Student: The target is an RCK N-terminal domain-containing protein: MLIFGHPLINMQKFSHYKNIFIKTNVNCFDYNEQNIKSAKEEKVDFAIYVKNDDEVLLSNALGAKYILIEDENLAKIASKMAEFYMFDSKILFLLDNLENNLKKAYELSVDGVCLKSHIRQS

The starting nanobody is: EVQLLESGGGEVQPGGSLRLSCAASGFTISKYLVSWYRQAPGKQREWVSIILTYGNTLYAESVKGRFTISRDNAKNTLYLQMSSLRAEDTAVYYCARSDFTSTGGDAGVKTYWGQGTLVTVKP

Structure prediction before any mutation:
Amino acid sequence: MLIFGHPLINMQKFSHYKNIFIKTNVNCFDYNEQNIKSAKEEKVDFAIYVKNDDEVLLSNALGAKYILIEDENLAKIASKMAEFYMFDSKILFLLDNLENNLKKAYELSVDGVCLKSHIRQS
Amino acid sequence: EVQLLESGGGEVQPGGSLRLSCAASGFTISKYLVSWYRQAPGKQREWVSIILTYGNTLYAESVKGRFTISRDNAKNTLYLQMSSLRAEDTAVYYCARSDFTSTGGDAGVKTYWGQGTLVTVKP
Repeated sequence: MLIFGHPLINMQKFSHYKNIFIKTNVNCFDYNEQNIKSAKEEKVDFAIYVKNDDEVLLSNALGAKYILIEDENLAKIASKMAEFYMFDSKILFLLDNLENNLKKAYELSVDGVCLKSHIRQS
Repeated sequence: EVQLLESGGGEVQPGGSLRLSCAASGFTISKYLVSWYRQAPGKQREWVSIILTYGNTLYAESVKGRFTISRDNAKNTLYLQMSSLRAEDTAVYYCARSDFTSTGGDAGVKTYWGQGTLVTVKP
């Protein structure tokens, strides 16, 4: 299981995208095809906050490194889609904290978790 | 009852074209995730293409640019237009509806399969 935001686990940094990509980081934004096109043209890593099934499928197909999901029901569905369609993208469940929440992430069968605090405001 | 019936398979020369149809009954095709799969002899069944509920289309890399998925909602029918066919496209092609759920105590997938239509690309 991938864990982003644990102080003893060295993982790539995440940044919330507003108008400038950070080339060394995973650039995070809501599903937006103009931003996806720009990220692909600049050859940066990106992650997408998804709200529904179509966005899960499209995010993987368009080359998102990670798919970020806050809703438990969507995370269960996305994990099944990722298995069924053999996603390259990794499904990350968003958490406020690691305490008492890792068991839930295992039950959702996601590829990992990401603390919301790991995603730096820009 | 959910039913899917493929047709339009046959023999074709390399570089040729073929259009597959899948008549759906028991559901409205535009409201569900519907896909084409194929299974070559001795191989695992593989995903080929999907049309999403809002109409976006996605393709396996091996068929991108050669195959086009579409649907006709008035006829409740899914299509696969295949062009520039190659020997490796020889397979039984299946239409499928895949339902993904997080409810009912079993977060899984249920897939309804058609019976398949054979496409043979001659050497």

Every structure and binding verdict here is a prediction from a modelled interface, not a measurement.

What does L58M do, numbering sequentially along each chain?

Tutor: Binder L58, in CDR2, rests against target L57 and A61. The replacement ranks lower, so leucine stays. The variant has no reliable modelled placement; perhaps flexible methionine suits this hydrophobic patch less well.

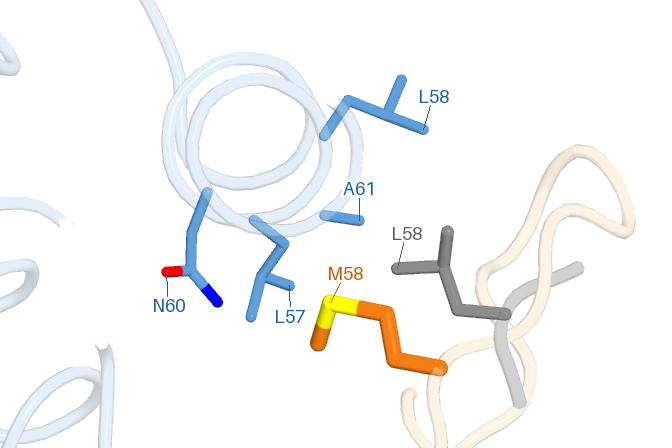
L58M beside target L57, L58, N60 and A61, with the old side chain gray, the new orange and target residues blue. In every panel, a dashed line is a polar contact in that particular model; only those that persist from model to model count as bonds in the text.

Student: What about S35R in CDR1?

Tutor: Binder S35 only grazes target Y85. Predicted affinity falls sharply, and serine is kept. No dependable binding geometry emerges, possibly because a long, charged arginine cannot fit beside that aromatic ring.

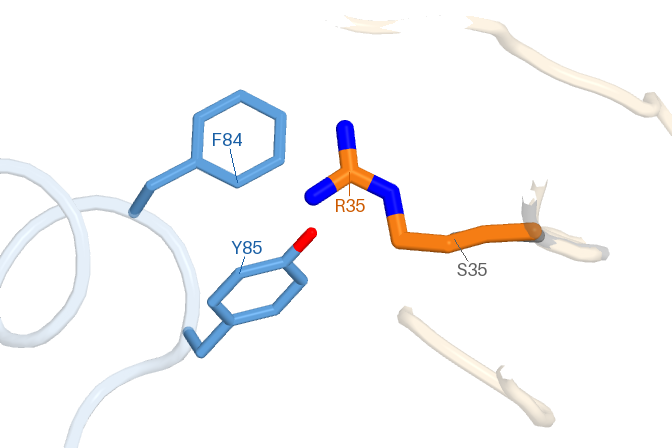
S35R laid onto the earlier design's pose, near target F84 and Y85.

Student: And L52D in CDR2?

Tutor: Binder L52 lies against target D54, L57 and L58. The predicted effect is strongly negative, so the start remains the best design so far. The new contacts are uncertain, but aspartate would plausibly sacrifice hydrophobic packing and repel target D54.

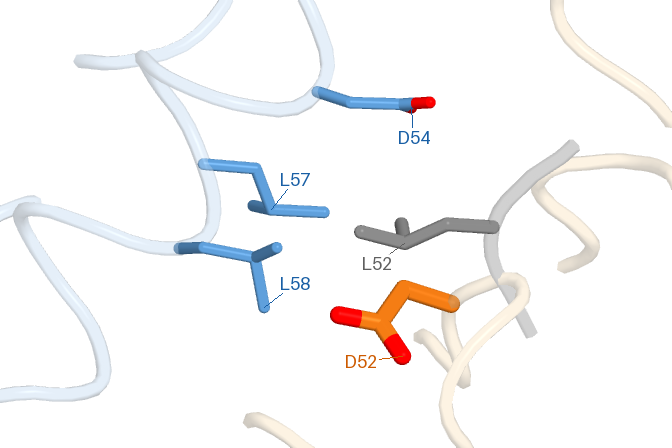
L52D with target D54, L57 and L58.

Student: How does T101P in CDR3 fare?

Tutor: Binder T101 just brushes target I77. The variant ranks far higher and becomes the best design so far. P101 makes a backbone hydrogen bond to target K80. Binder Y54 gains packing and a backbone hydrogen bond with target D54, while binder framework residue Y37 loses contact with target F84. Proline's ring restricts the backbone and may hold the loop in a favorable shape.

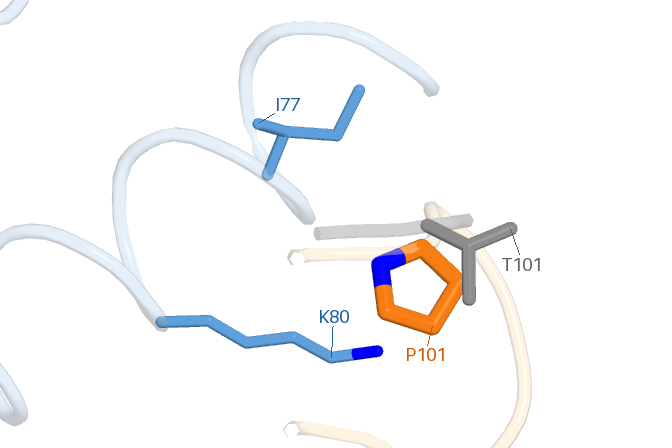
T101P beside target I77 and K80.

Student: What happens with Y54I in CDR2?

Tutor: Binder Y54 has those two contacts with target D54. The replacement is predicted to destabilize the complex greatly and is dropped. Isoleucine still touches the aspartate but loses the backbone hydrogen bond, perhaps because branching near the backbone shifts the loop.

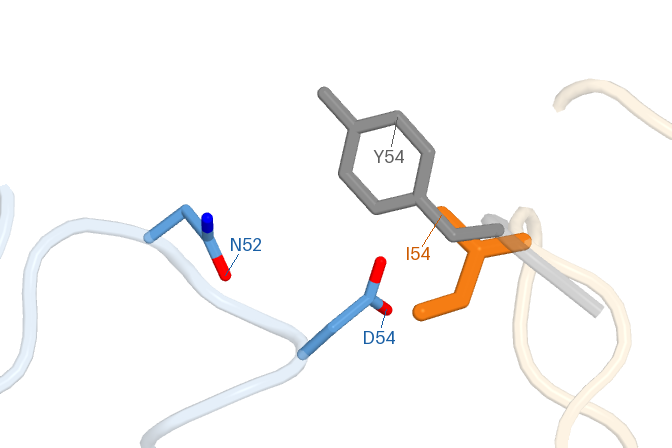
Y54I near target N52 and D54.

Student: And the round with S98P in CDR3?

Tutor: Binder S98 scarcely reaches target F84 and Y85. Proline ranks far lower, so serine stays. P98 does pack against target F84, but binder P101 trades its backbone hydrogen bond to target K80 for simple contact. Rigidity here may distort the loop.

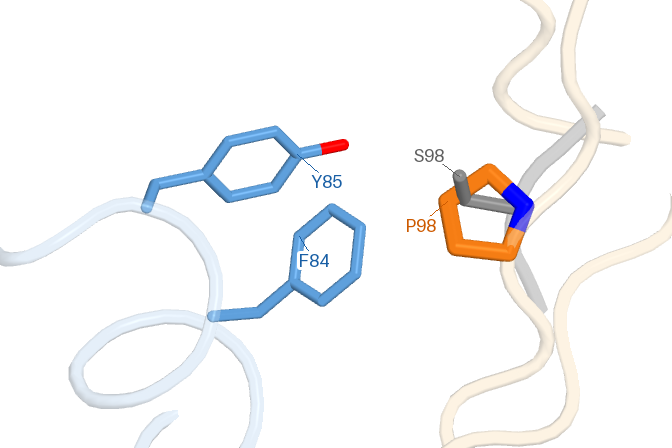
S98P with target F84 and Y85.

Student: What does Y54S do?

Tutor: The binder's tyrosine leans on target D54 and forms a backbone hydrogen bond with it. Predicted affinity falls, and tyrosine is retained. Serine keeps that bond and adds another, but the packing disappears, as does a hydrogen bond from binder T53 to the same aspartate. The new bond apparently cannot repay those losses.

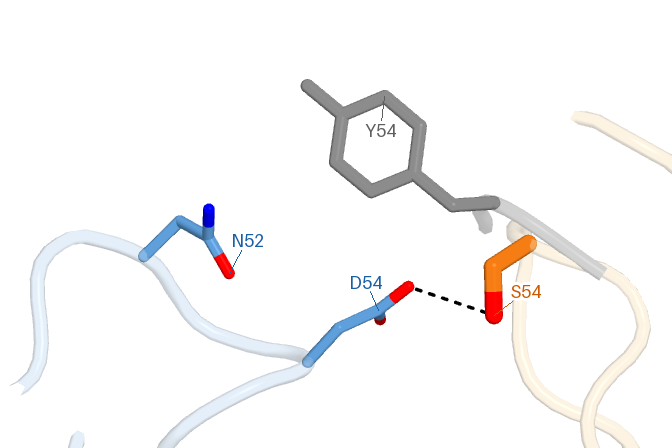
Y54S beside target N52 and D54.

Student: How about S98T?

Tutor: Binder S98 still makes only glancing contact with target F84 and Y85. The predicted effect is positive, and S98T joins T101P in the best design so far. Threonine packs against target F84; its extra methyl probably supplies contact without proline's backbone constraint.

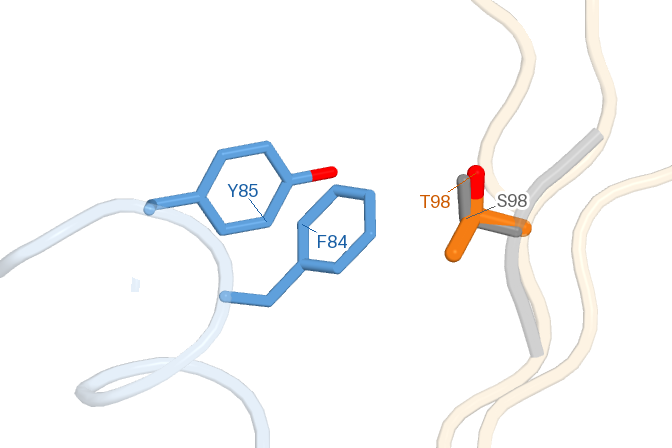
S98T near target F84 and Y85.

Student: What comes of L33T in CDR1?

Tutor: Binder L33 sits against target L57. Predicted affinity falls steeply, so leucine remains. Threonine only skims target D54 and Y85, although binder I50 gains packing against that tyrosine. The shorter, more polar side chain seems unable to reach target L57.

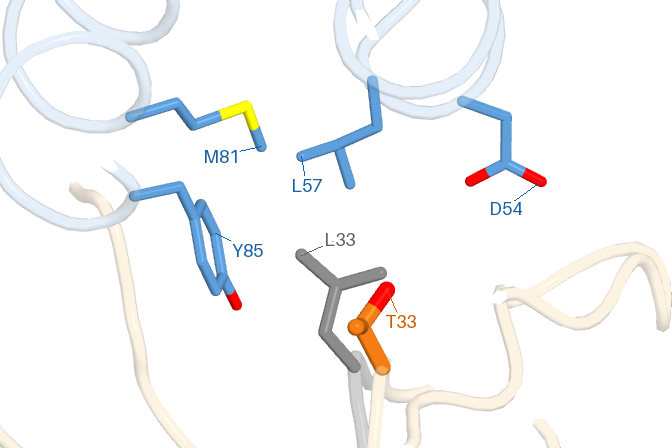
L33T among target D54, L57, M81 and Y85.

Student: And S102G in CDR3?

Tutor: Binder S102 contacts target N73 and I77. The replacement is predicted to stabilize the complex and is carried forward. Glycine itself touches little, but neighboring binder T103 gains hydrogen bonds to target N73, including through the backbone, and packs against target K76. Glycine's flexibility may let its neighbor settle onto the helix.

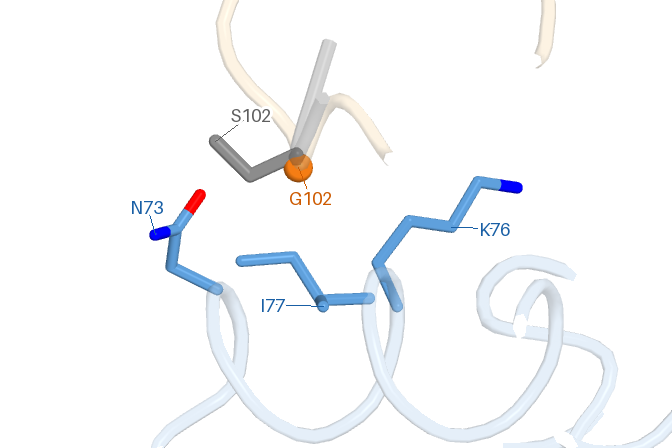
S102G with target N73, K76 and I77.

Student: What about F100L in the same loop?

Tutor: Binder F100 nestles among target K80, M81, F84 and Y85. This round ranks far lower, and phenylalanine stays. The variant cannot be placed with confidence. Leucine is also hydrophobic, but probably lacks the size and flat face that this aromatic patch favors.

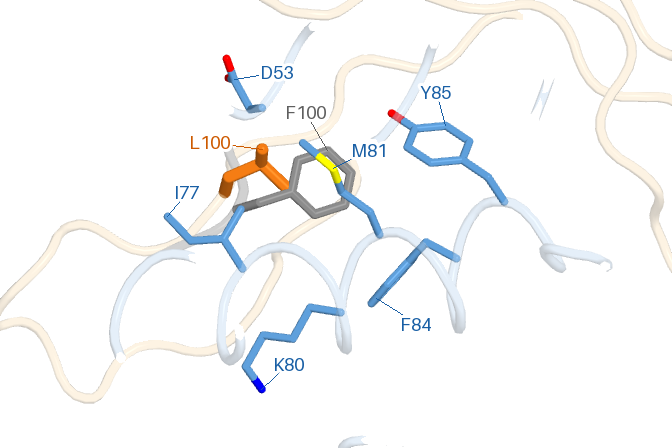
F100L among target residues including K80, M81, F84 and Y85.

Student: How does L33F compare?

Tutor: Binder L33 has target L57 as its packing partner. Predicted affinity is about unchanged, so the replacement is not adopted. Phenylalanine reaches target D53, D54, L57 and M81, while binder I50 and L58 gain contact with target L57. The contacts do not explain why this brings no advantage.

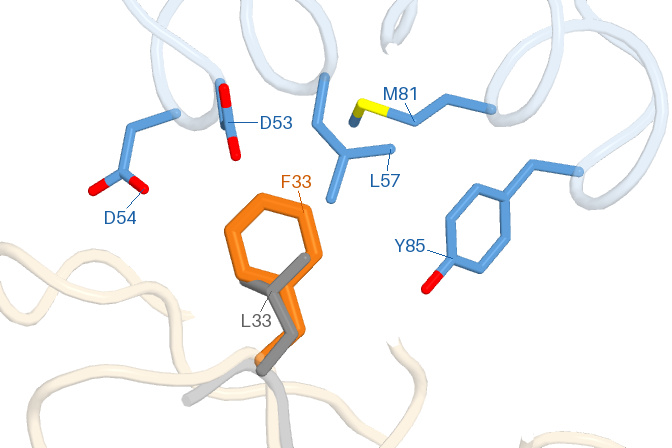
L33F with target D53, D54, L57, M81 and Y85.

Student: And N56S in CDR2?

Tutor: Binder N56 rests on target L58. The variant ranks about level, and asparagine stays. Serine keeps the same contact, suggesting that either small polar side chain serves.

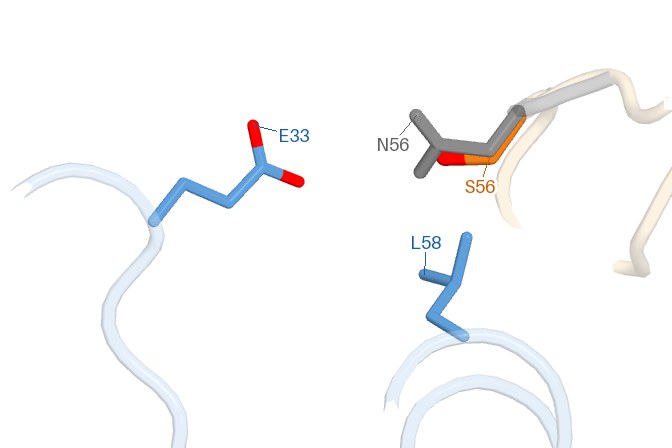
N56S near target E33 and L58.

Student: What happens with P101Y?

Tutor: Binder P101 has its backbone hydrogen bond to target K80. The predicted effect is strongly negative, so proline is kept. Tyrosine loses that bond and merely brushes target I77 and K80. Binder T103 also loses its hydrogen bonds to target N73, and binder T53 its backbone bond to target D54. Removing proline may unsettle how the whole nanobody sits.

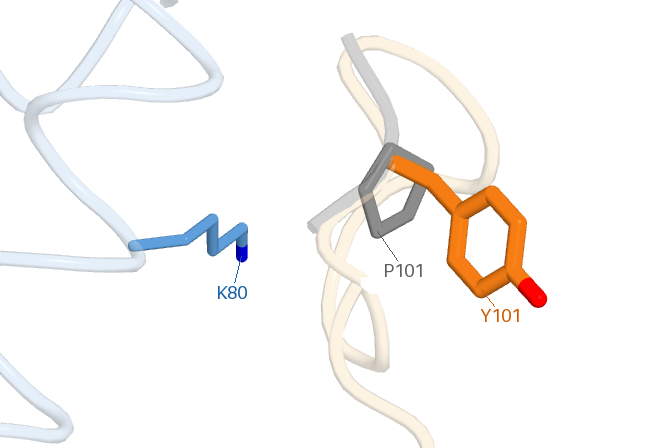
P101Y beside target K80.

Student: What does L52Y do?

Tutor: Binder L52 is tucked against target D54, L57 and L58. Tyrosine ranks far lower and is discarded, with no trustworthy pose to inspect. Taken with L52D, this suggests that the site needs a nonpolar side chain of moderate size.

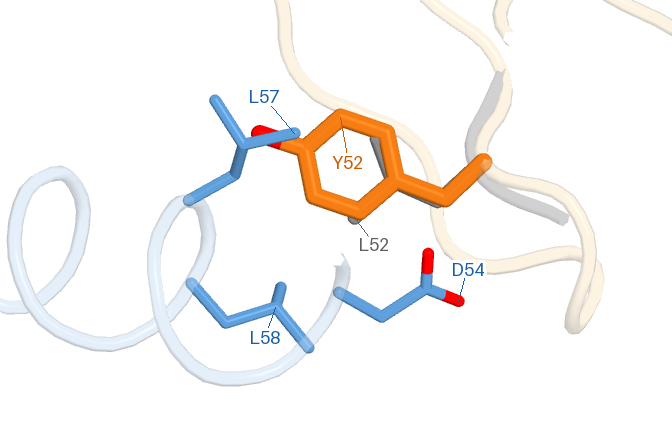
L52Y laid onto the earlier design's pose, near target D54, L57 and L58.

Student: How about G108R in CDR3?

Tutor: Binder G108 lightly touches target K80. The predicted effect is roughly neutral, and glycine remains. Arginine makes no lasting target contact, so it probably points into solvent.

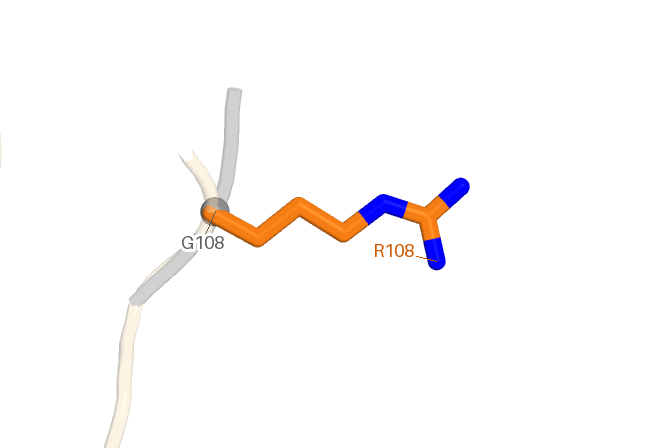
G108R, with no target residue close enough to be drawn.

Student: And P101I?

Tutor: Binder P101 again starts with its backbone hydrogen bond to target K80. Predicted affinity falls sharply, leaving proline in place. Isoleucine hardly meets that lysine, and binder A107 loses its backbone bond to it too. Binder T103 gives up a hydrogen bond to target N73 and its packing against target K76. Proline's value therefore seems to lie in backbone shape more than hydrophobicity.

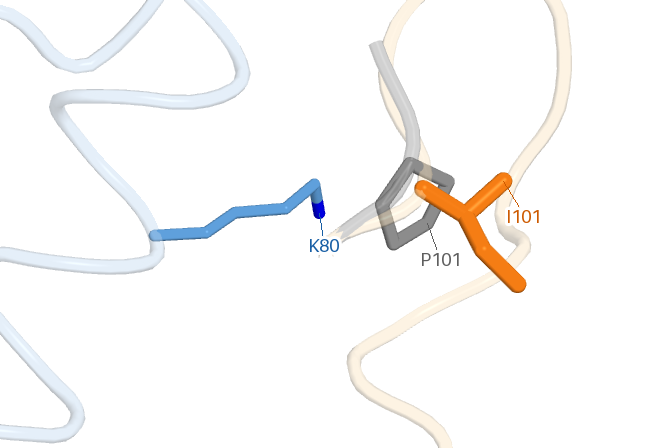
P101I next to target K80.

Student: Which design is best overall?

Tutor: The one carrying S98T/T101P/S102G, which ranks far higher than the start and has a confidently predicted interface: EVQLLESGGGEVQPGGSLRLSCAASGFTISKYLVSWYRQAPGKQREWVSIILTYGNTLYAESVKGRFTISRDNAKNTLYLQMSSLRAEDTAVYYCARTDFPGTGGDAGVKTYWGQGTLVTVKP

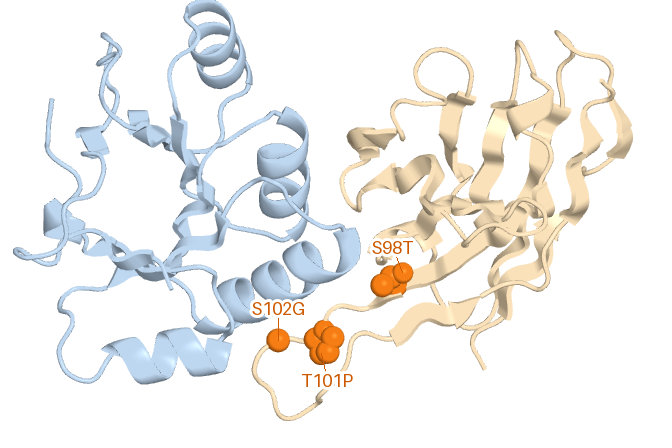
The final complex, with the target pale blue, the binder pale orange and side chains that differ from the start as orange spheres.

Student: What does this target want from a binder?

Tutor: The predictions favor hydrophobic cover on two helical patches. Around target L57, L58 and A61, they favor leucine at binder positions 52 and 58, and leucine or phenylalanine at 33. Around target M81, F84 and Y85, they favor binder F100's aromatic ring, supported by a small threonine at 98.

Hydrogen bonds flank this packing. Binder T53 and Y54 engage target D54, with tyrosine preferred over isoleucine or serine. In CDR3, rigid P101 followed by flexible G102 appears to position the loop for bonds to target K80 and N73.

Binder positions 56 and 108 tolerate the replacements tried. The predictions argue against charge or extra bulk at binder 52, arginine at 35, smaller side chains at 33 or 100, methionine at 58, proline at 98, and giving up proline at 101.